Mutants of a minibinder against a betaproteobacterial anti-anti-sigma factor

The target is an anti-anti-sigma factor from Betaproteobacteria.

Target sequence: MPVSEKTRDGGKVLCINGGMTIFEAVELREQLSAALTAAPERLAVDLSGVEEIDTAGTQLLIALKRQAAKEGKALEYCLHSAAVLGVIDLLNLAGALGDPVLVASAG

Starting binder sequence: MNWDKFLFSFDILLKIGKIVKSKKSSDKIKDAERILEAAMRETRAVADDDDEDEETKEFAREFIKTLKRLLERLKKRA

All structures and binding outcomes here are predictions, with no experimental measurements behind them.

The first mutant is Leu7→Glu, in the binder's first helix, where the leucine lies against the target's Gln59, Ile62, Ala63 and Arg66. Relative to the starting design, our initial reference, the mutation is predicted to weaken the association. The glutamate forms a salt bridge with Arg66 but gives up the packing. A charge pair probably cannot repay the loss of a hydrophobic side chain over this partly nonpolar patch.

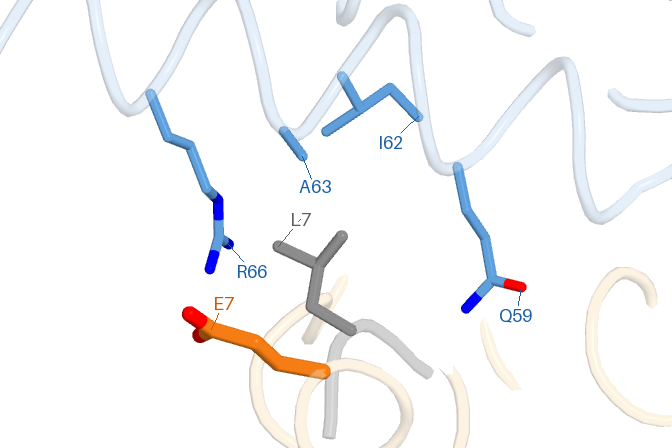
Leu7→Glu beside Gln59, Ile62, Ala63 and Arg66, with the old side chain in gray, the new one in orange and target residues in blue. Each close-up shows one of several predicted models, with close polar atoms joined by dashes; the text follows the consensus of the predictions, so the two can differ.

Thr66→Arg changes a residue of the binder's third helix that touches the target's Ile22 and hydrogen-bonds to its Thr55. The mutation leaves the binder a much weaker one in the prediction. No reliable bound arrangement emerges, so there are no new contacts to read. A plausible explanation is that a long, charged arginine cannot fit where the small threonine sits.

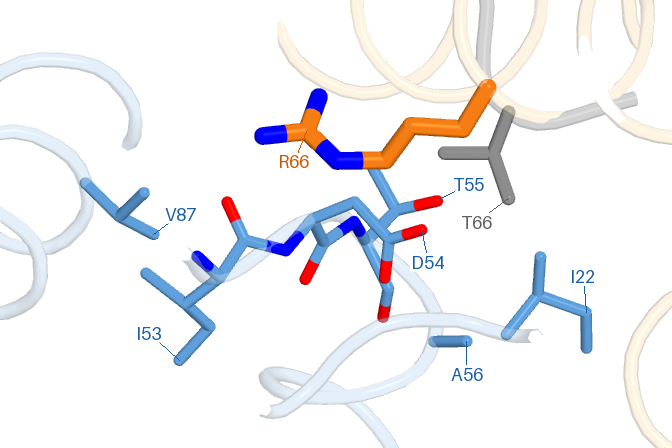
Thr66→Arg, overlaid on the reference's pose, near the target's Ile22, Asp54, Thr55 and Ala56.

Lys21→Ser and Phe63→Pro come as a pair. Lys21, in the first helix, forms a salt bridge with the target's Glu27, and Phe63, in the third, rests on the target's Thr55. The computed result is a large loss of binding relative to the reference, and the complex cannot be modelled with confidence. Proline lacks the backbone NH that a helix needs and is the natural suspect, but the serine's share is not separated out.

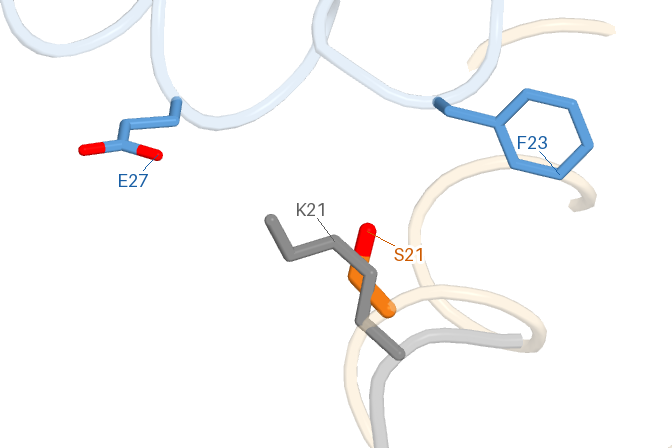
Lys21→Ser with the target's Phe23 and Glu27.

Another mutant combines Gly17→Met in the first helix with Glu58→Arg in the third. The glycine only grazes the target's Val26, while the glutamate lies on its Leu90. Carrying both, the binder is greatly improved in predicted binding and becomes the reference. Met17 reaches the target's Ile22, Phe23 and Val26, and Arg58 touches Leu91 as well as Leu90. Elsewhere, binder Phe10 gains the target's Ala25 and binder Leu70 eases off Ile22. Filling a hydrophobic gap with a good helix former is an attractive explanation, though the arginine may contribute too.

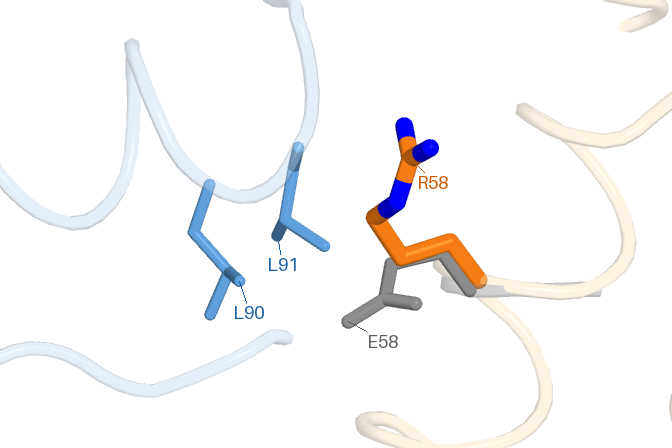
Glu58→Arg with the target's Leu90 and Leu91.

Ser26→Arg alters a second-helix position with no lasting target contact, and is paired with Phe63→Gln, which replaces the ring resting on the target's Thr55. According to the prediction, the binder is about as good at holding the target as before, so the reference stays. Arg26 remains out of contact. Gln63 still packs against Thr55 and hydrogen-bonds to it and to the target's Gln59. These polar partners may let an amide stand in for a ring.

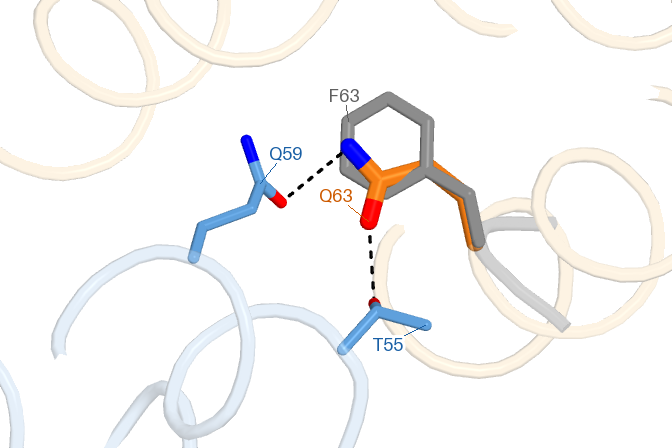
Phe63→Gln with the target's Thr55 and Gln59.

Lys18→Leu and Phe59→Gln change one residue in each contacting helix. The lysine touches the target's Val26, and the phenylalanine sits among its Thr55, Gln59 and Leu91. For this mutant, we'd expect binding to be far weaker than the reference's. The model finds no dependable placement on the target. Losing a well-surrounded aromatic ring seems a likelier cause than putting leucine beside a valine, but neither mutation is tested alone.

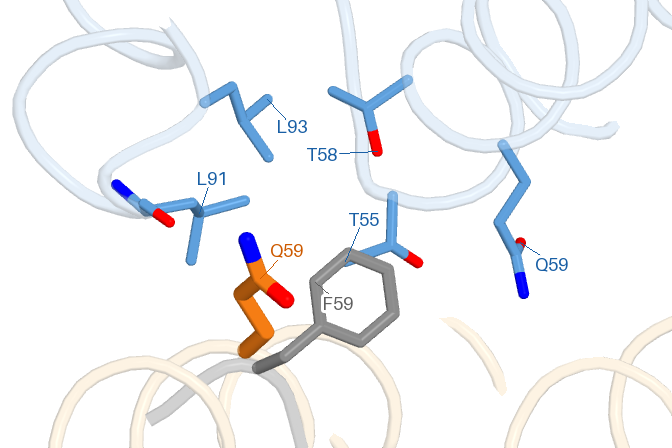
Phe59→Gln, overlaid on the reference's pose, among the target's Thr55, Thr58, Gln59, Leu91 and Leu93.

Phe10→Leu shrinks a first-helix side chain that touches the target's Ala25, Ala56, Gln59 and Leu60. With it comes Glu62→Leu, in the third helix against the target's Leu90 and Leu91. Relative to the reference, the pair does not appreciably alter the predicted association and is not kept. Leu10 retains only Ala56 and Gln59, Leu62 keeps the glutamate's partners, and binder Ser9 gains a hydrogen bond to Gln59. Both mutations may be harmless, or a better hydrophobic match at 62 may offset thinner packing at 10.

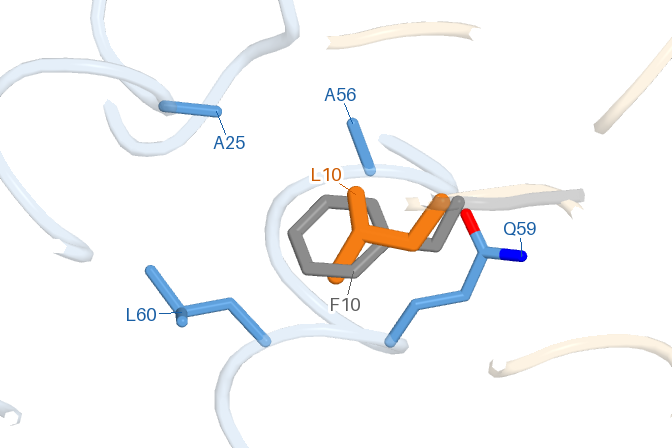
Phe10→Leu with the target's Ala25, Ala56, Gln59 and Leu60.

Ile29→Leu, in the second helix, and Glu72→Arg, in the third, replace residues that have no persistent contact with the target. They leave the binder about equally good in predicted binding, and the reference is unchanged. Neither new side chain engages the target, which is probably why even a charge reversal passes unnoticed.

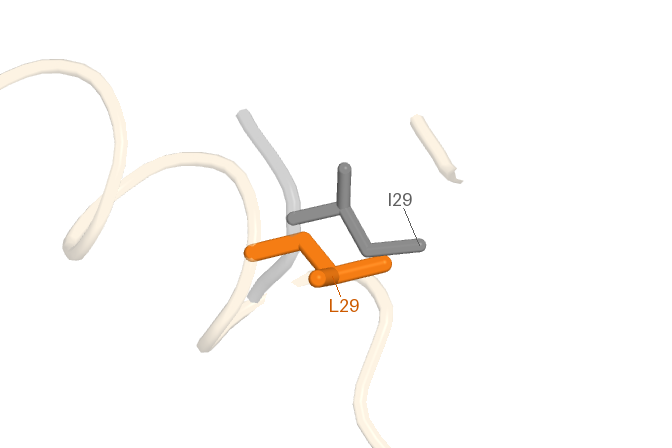
Ile29→Leu, with no target residue near enough to draw.

Arg69→Ser and Leu70→Arg change neighbors in the third helix. Arg69 lies on the target's Phe23 and forms salt bridges with its Glu52 and Asp54, while Leu70 only brushes its Ile22 and Phe23. The modelled result is a large loss of binding relative to the reference, with no trustworthy bound structure. Serine is too short and uncharged to replace those salt bridges, and the new arginine brings charge to a hydrophobic spot. Either could be responsible.

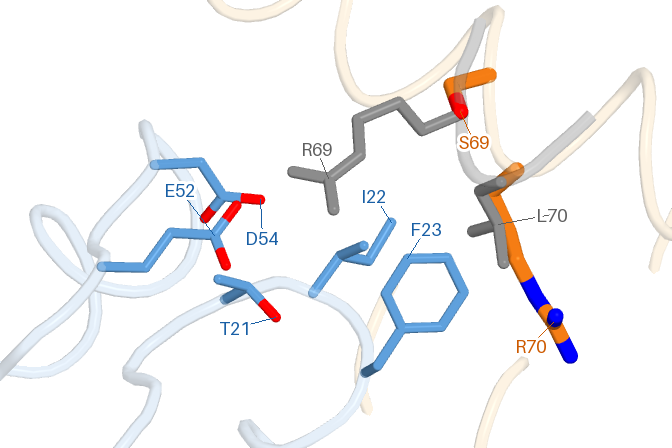
Arg69→Ser and Leu70→Arg near the target's Ile22, Phe23, Glu52 and Asp54.

Lys21→Met replaces the binder's salt-bridge partner for the target's Glu27. It is combined with Glu55→Asp, which shortens a third-helix residue that packs against and hydrogen-bonds to the target's Asn92. Carrying these, the binder is improved in predicted binding and takes over as the reference. Met21 settles on the target's Val26, Asp55 keeps both interactions with Asn92, and binder Leu70 returns to the target's Ile22. Extra hydrophobic cover may be worth more than the salt bridge, although the shorter acid could also help.

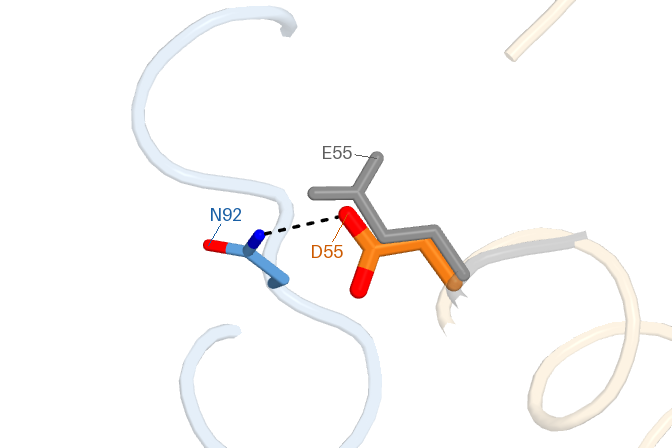
Glu55→Asp with the target's Asn92.

Lys5→Phe is a single mutation in the first helix, at a position with no stable target contact. According to the prediction, it makes the binder better at holding the target, and this mutant is the new reference. Phe5 does not engage the target either. Instead, binder Phe6 gains packing on the target's Thr58, Gln59 and Ile62, while binder Leu7 loses Gln59 and Ile62, and binder Asp4 loses its salt bridge to Arg66. The effect appears indirect, perhaps through how the helix sits, and the contacts do not clearly explain it.

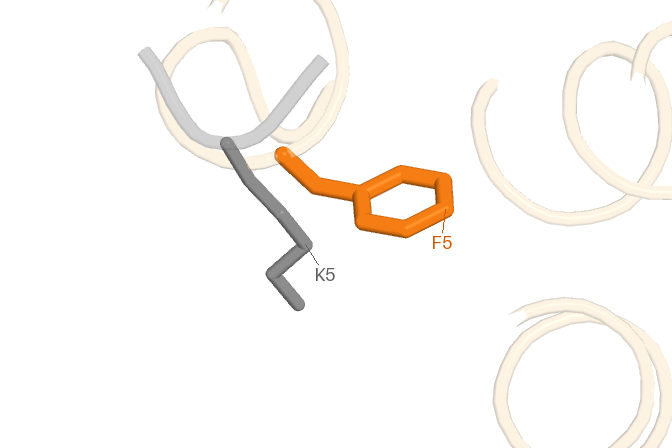
Lys5→Phe, with no target residue within drawing range.

Ser9→Gln lengthens a first-helix side chain that hydrogen-bonds to the target's Gln59. We'd expect binding to be on par with that of the reference, which is retained. Gln9 makes no lasting contact, so the hydrogen bond seems dispensable. The binder's Asp4, Phe6 and Leu7 also revert to their earlier contacts at no evident cost, which argues against that rearrangement being the source of the gain from Phe5.

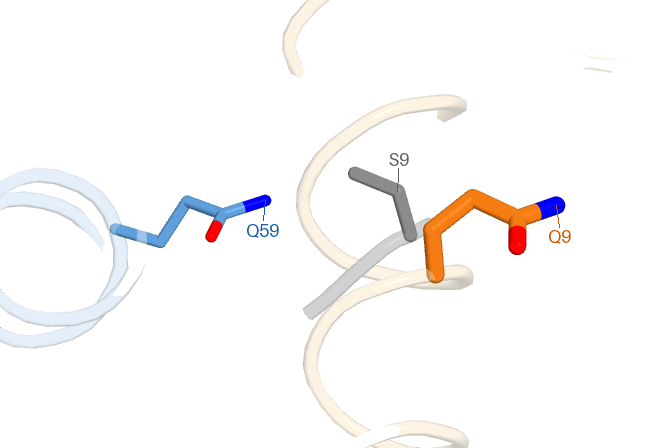
Ser9→Gln with the target's Gln59.

Leu7→Trp and Glu62→Tyr put aromatic rings into both contacting helices. In the reference, Leu7 touches the target's Ala63 and Arg66, and Glu62 its Leu90. Relative to the reference, the pair greatly weakens the predicted association. Trp7 adds the target's Ile62, and Tyr62 adds Thr55 and Leu91, but the binder's Trp3, Phe6 and Leu14 lose Leu93, Thr58 and Ala25, respectively. One or both bulky rings may prop the helices away from the surface, gaining local contact at the expense of the overall fit.

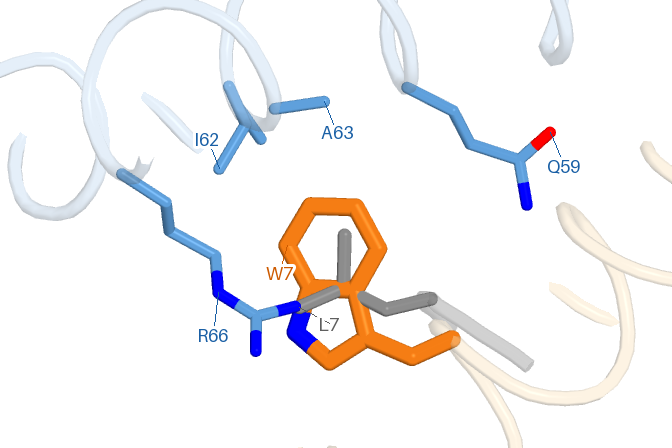
Leu7→Trp with the target's Gln59, Ile62, Ala63 and Arg66.

Arg69→Glu reverses the charge of the binder residue that lies on the target's Phe23 and pairs with its Glu52 and Asp54. This leaves the binder a weaker one in the prediction. Glu69 still packs on Phe23, but the salt bridges are gone and its negative charge sits near Asp54. With the ring contact preserved, the loss most likely reflects electrostatics.

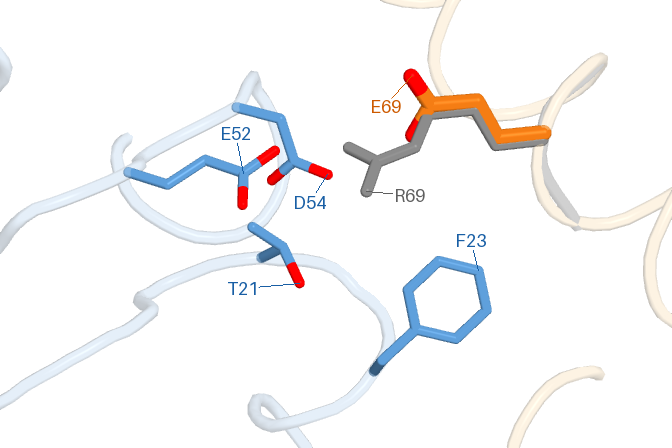
Arg69→Glu with the target's Thr21, Phe23, Glu52 and Asp54.

Lys57→Arg and Leu67→Val are conservative mutations at third-helix positions that make no regular contact with the target. The computed result for binding is rough parity with the reference, so neither is adopted. Both new residues stay off the interface, and the loss of contact between binder Leu13 and the target's Ala56 apparently matters little.

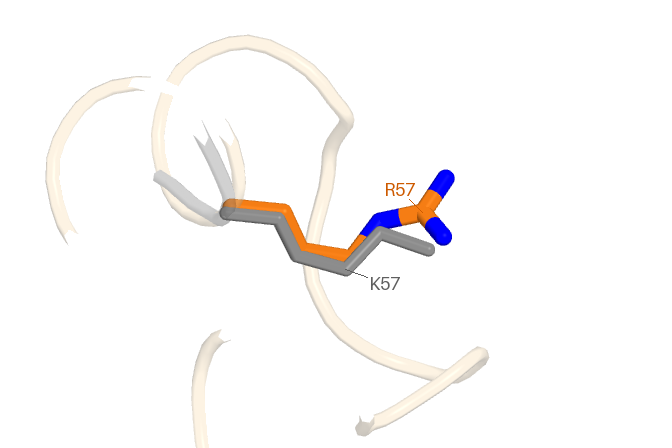
Lys57→Arg, with no target residue close enough to show.

Ser9→Gln and Phe63→Gln are also tried together. In the reference, Ser9 hydrogen-bonds to the target's Gln59, and Phe63 packs on its Thr55 and Gln59. Carrying both, the binder is essentially unchanged in predicted binding, and the reference stands. Gln9 hardly reaches Gln59, while Gln63 packs on and hydrogen-bonds to Thr55. The binder's Asp4, Phe6 and Leu7 shift as they do with Ser9→Gln alone. This supports the inference that both positions tolerate glutamine.

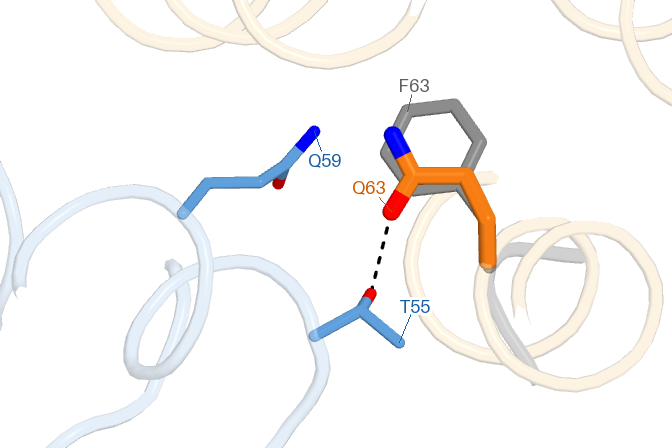
Phe63→Gln with the target's Thr55 and Gln59.

The best design overall carries Lys5→Phe, Gly17→Met, Lys21→Met, Glu55→Asp and Glu58→Arg. It is predicted to bind far better than the starting design, with a confidently modelled interface.

Final binder sequence: MNWDFFLFSFDILLKIMKIVMSKKSSDKIKDAERILEAAMRETRAVADDDDEDEDTKRFAREFIKTLKRLLERLKKRA

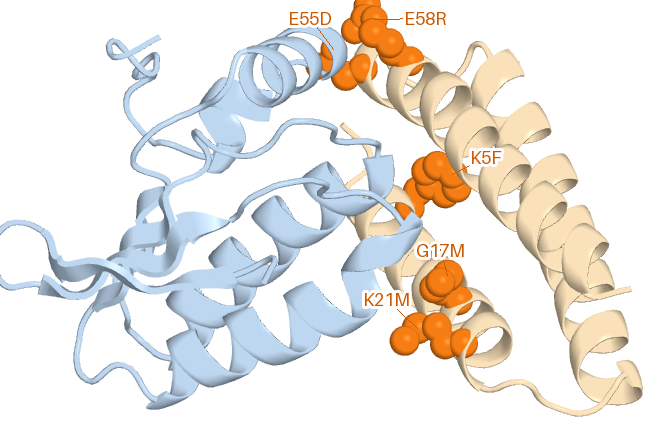
The final complex, with the target in pale blue, the binder in pale orange and the side chains that differ from the start as orange spheres.

The predictions favor a largely hydrophobic face along the binder's first helix. Trp3, Phe6 and Leu7 cover the target around Ile62, Ala63 and Leu93, and Phe10 lies over Ala56, Gln59 and Leu60. Leu13, Leu14, Met17 and Met21 cover the target's stretch from Ile22 to Val26. Leucine is the best residue seen at 7. The methionines and Phe5 are worth keeping, though each methionine arrives with a second mutation and the benefit of Phe5 is unexplained.

On the binder's third helix, the predictions favor a small threonine at 66 beside the target's Thr55, a positive charge at 69 facing Glu52 and Asp54, and probably an aromatic ring at 59. Binder Asp55 supplies a hydrogen bond to Asn92, and Arg58 and Glu62 lie on Leu90. Positions 9 and 63 accept glutamine.

The predictions disfavor glutamate at binder position 7 or 69 and arginine at 66. Proline at 63, glutamine at 59, serine at 69, arginine at 70 and large rings at 7 and 62 are also best avoided, although the evidence against them comes only from double mutants.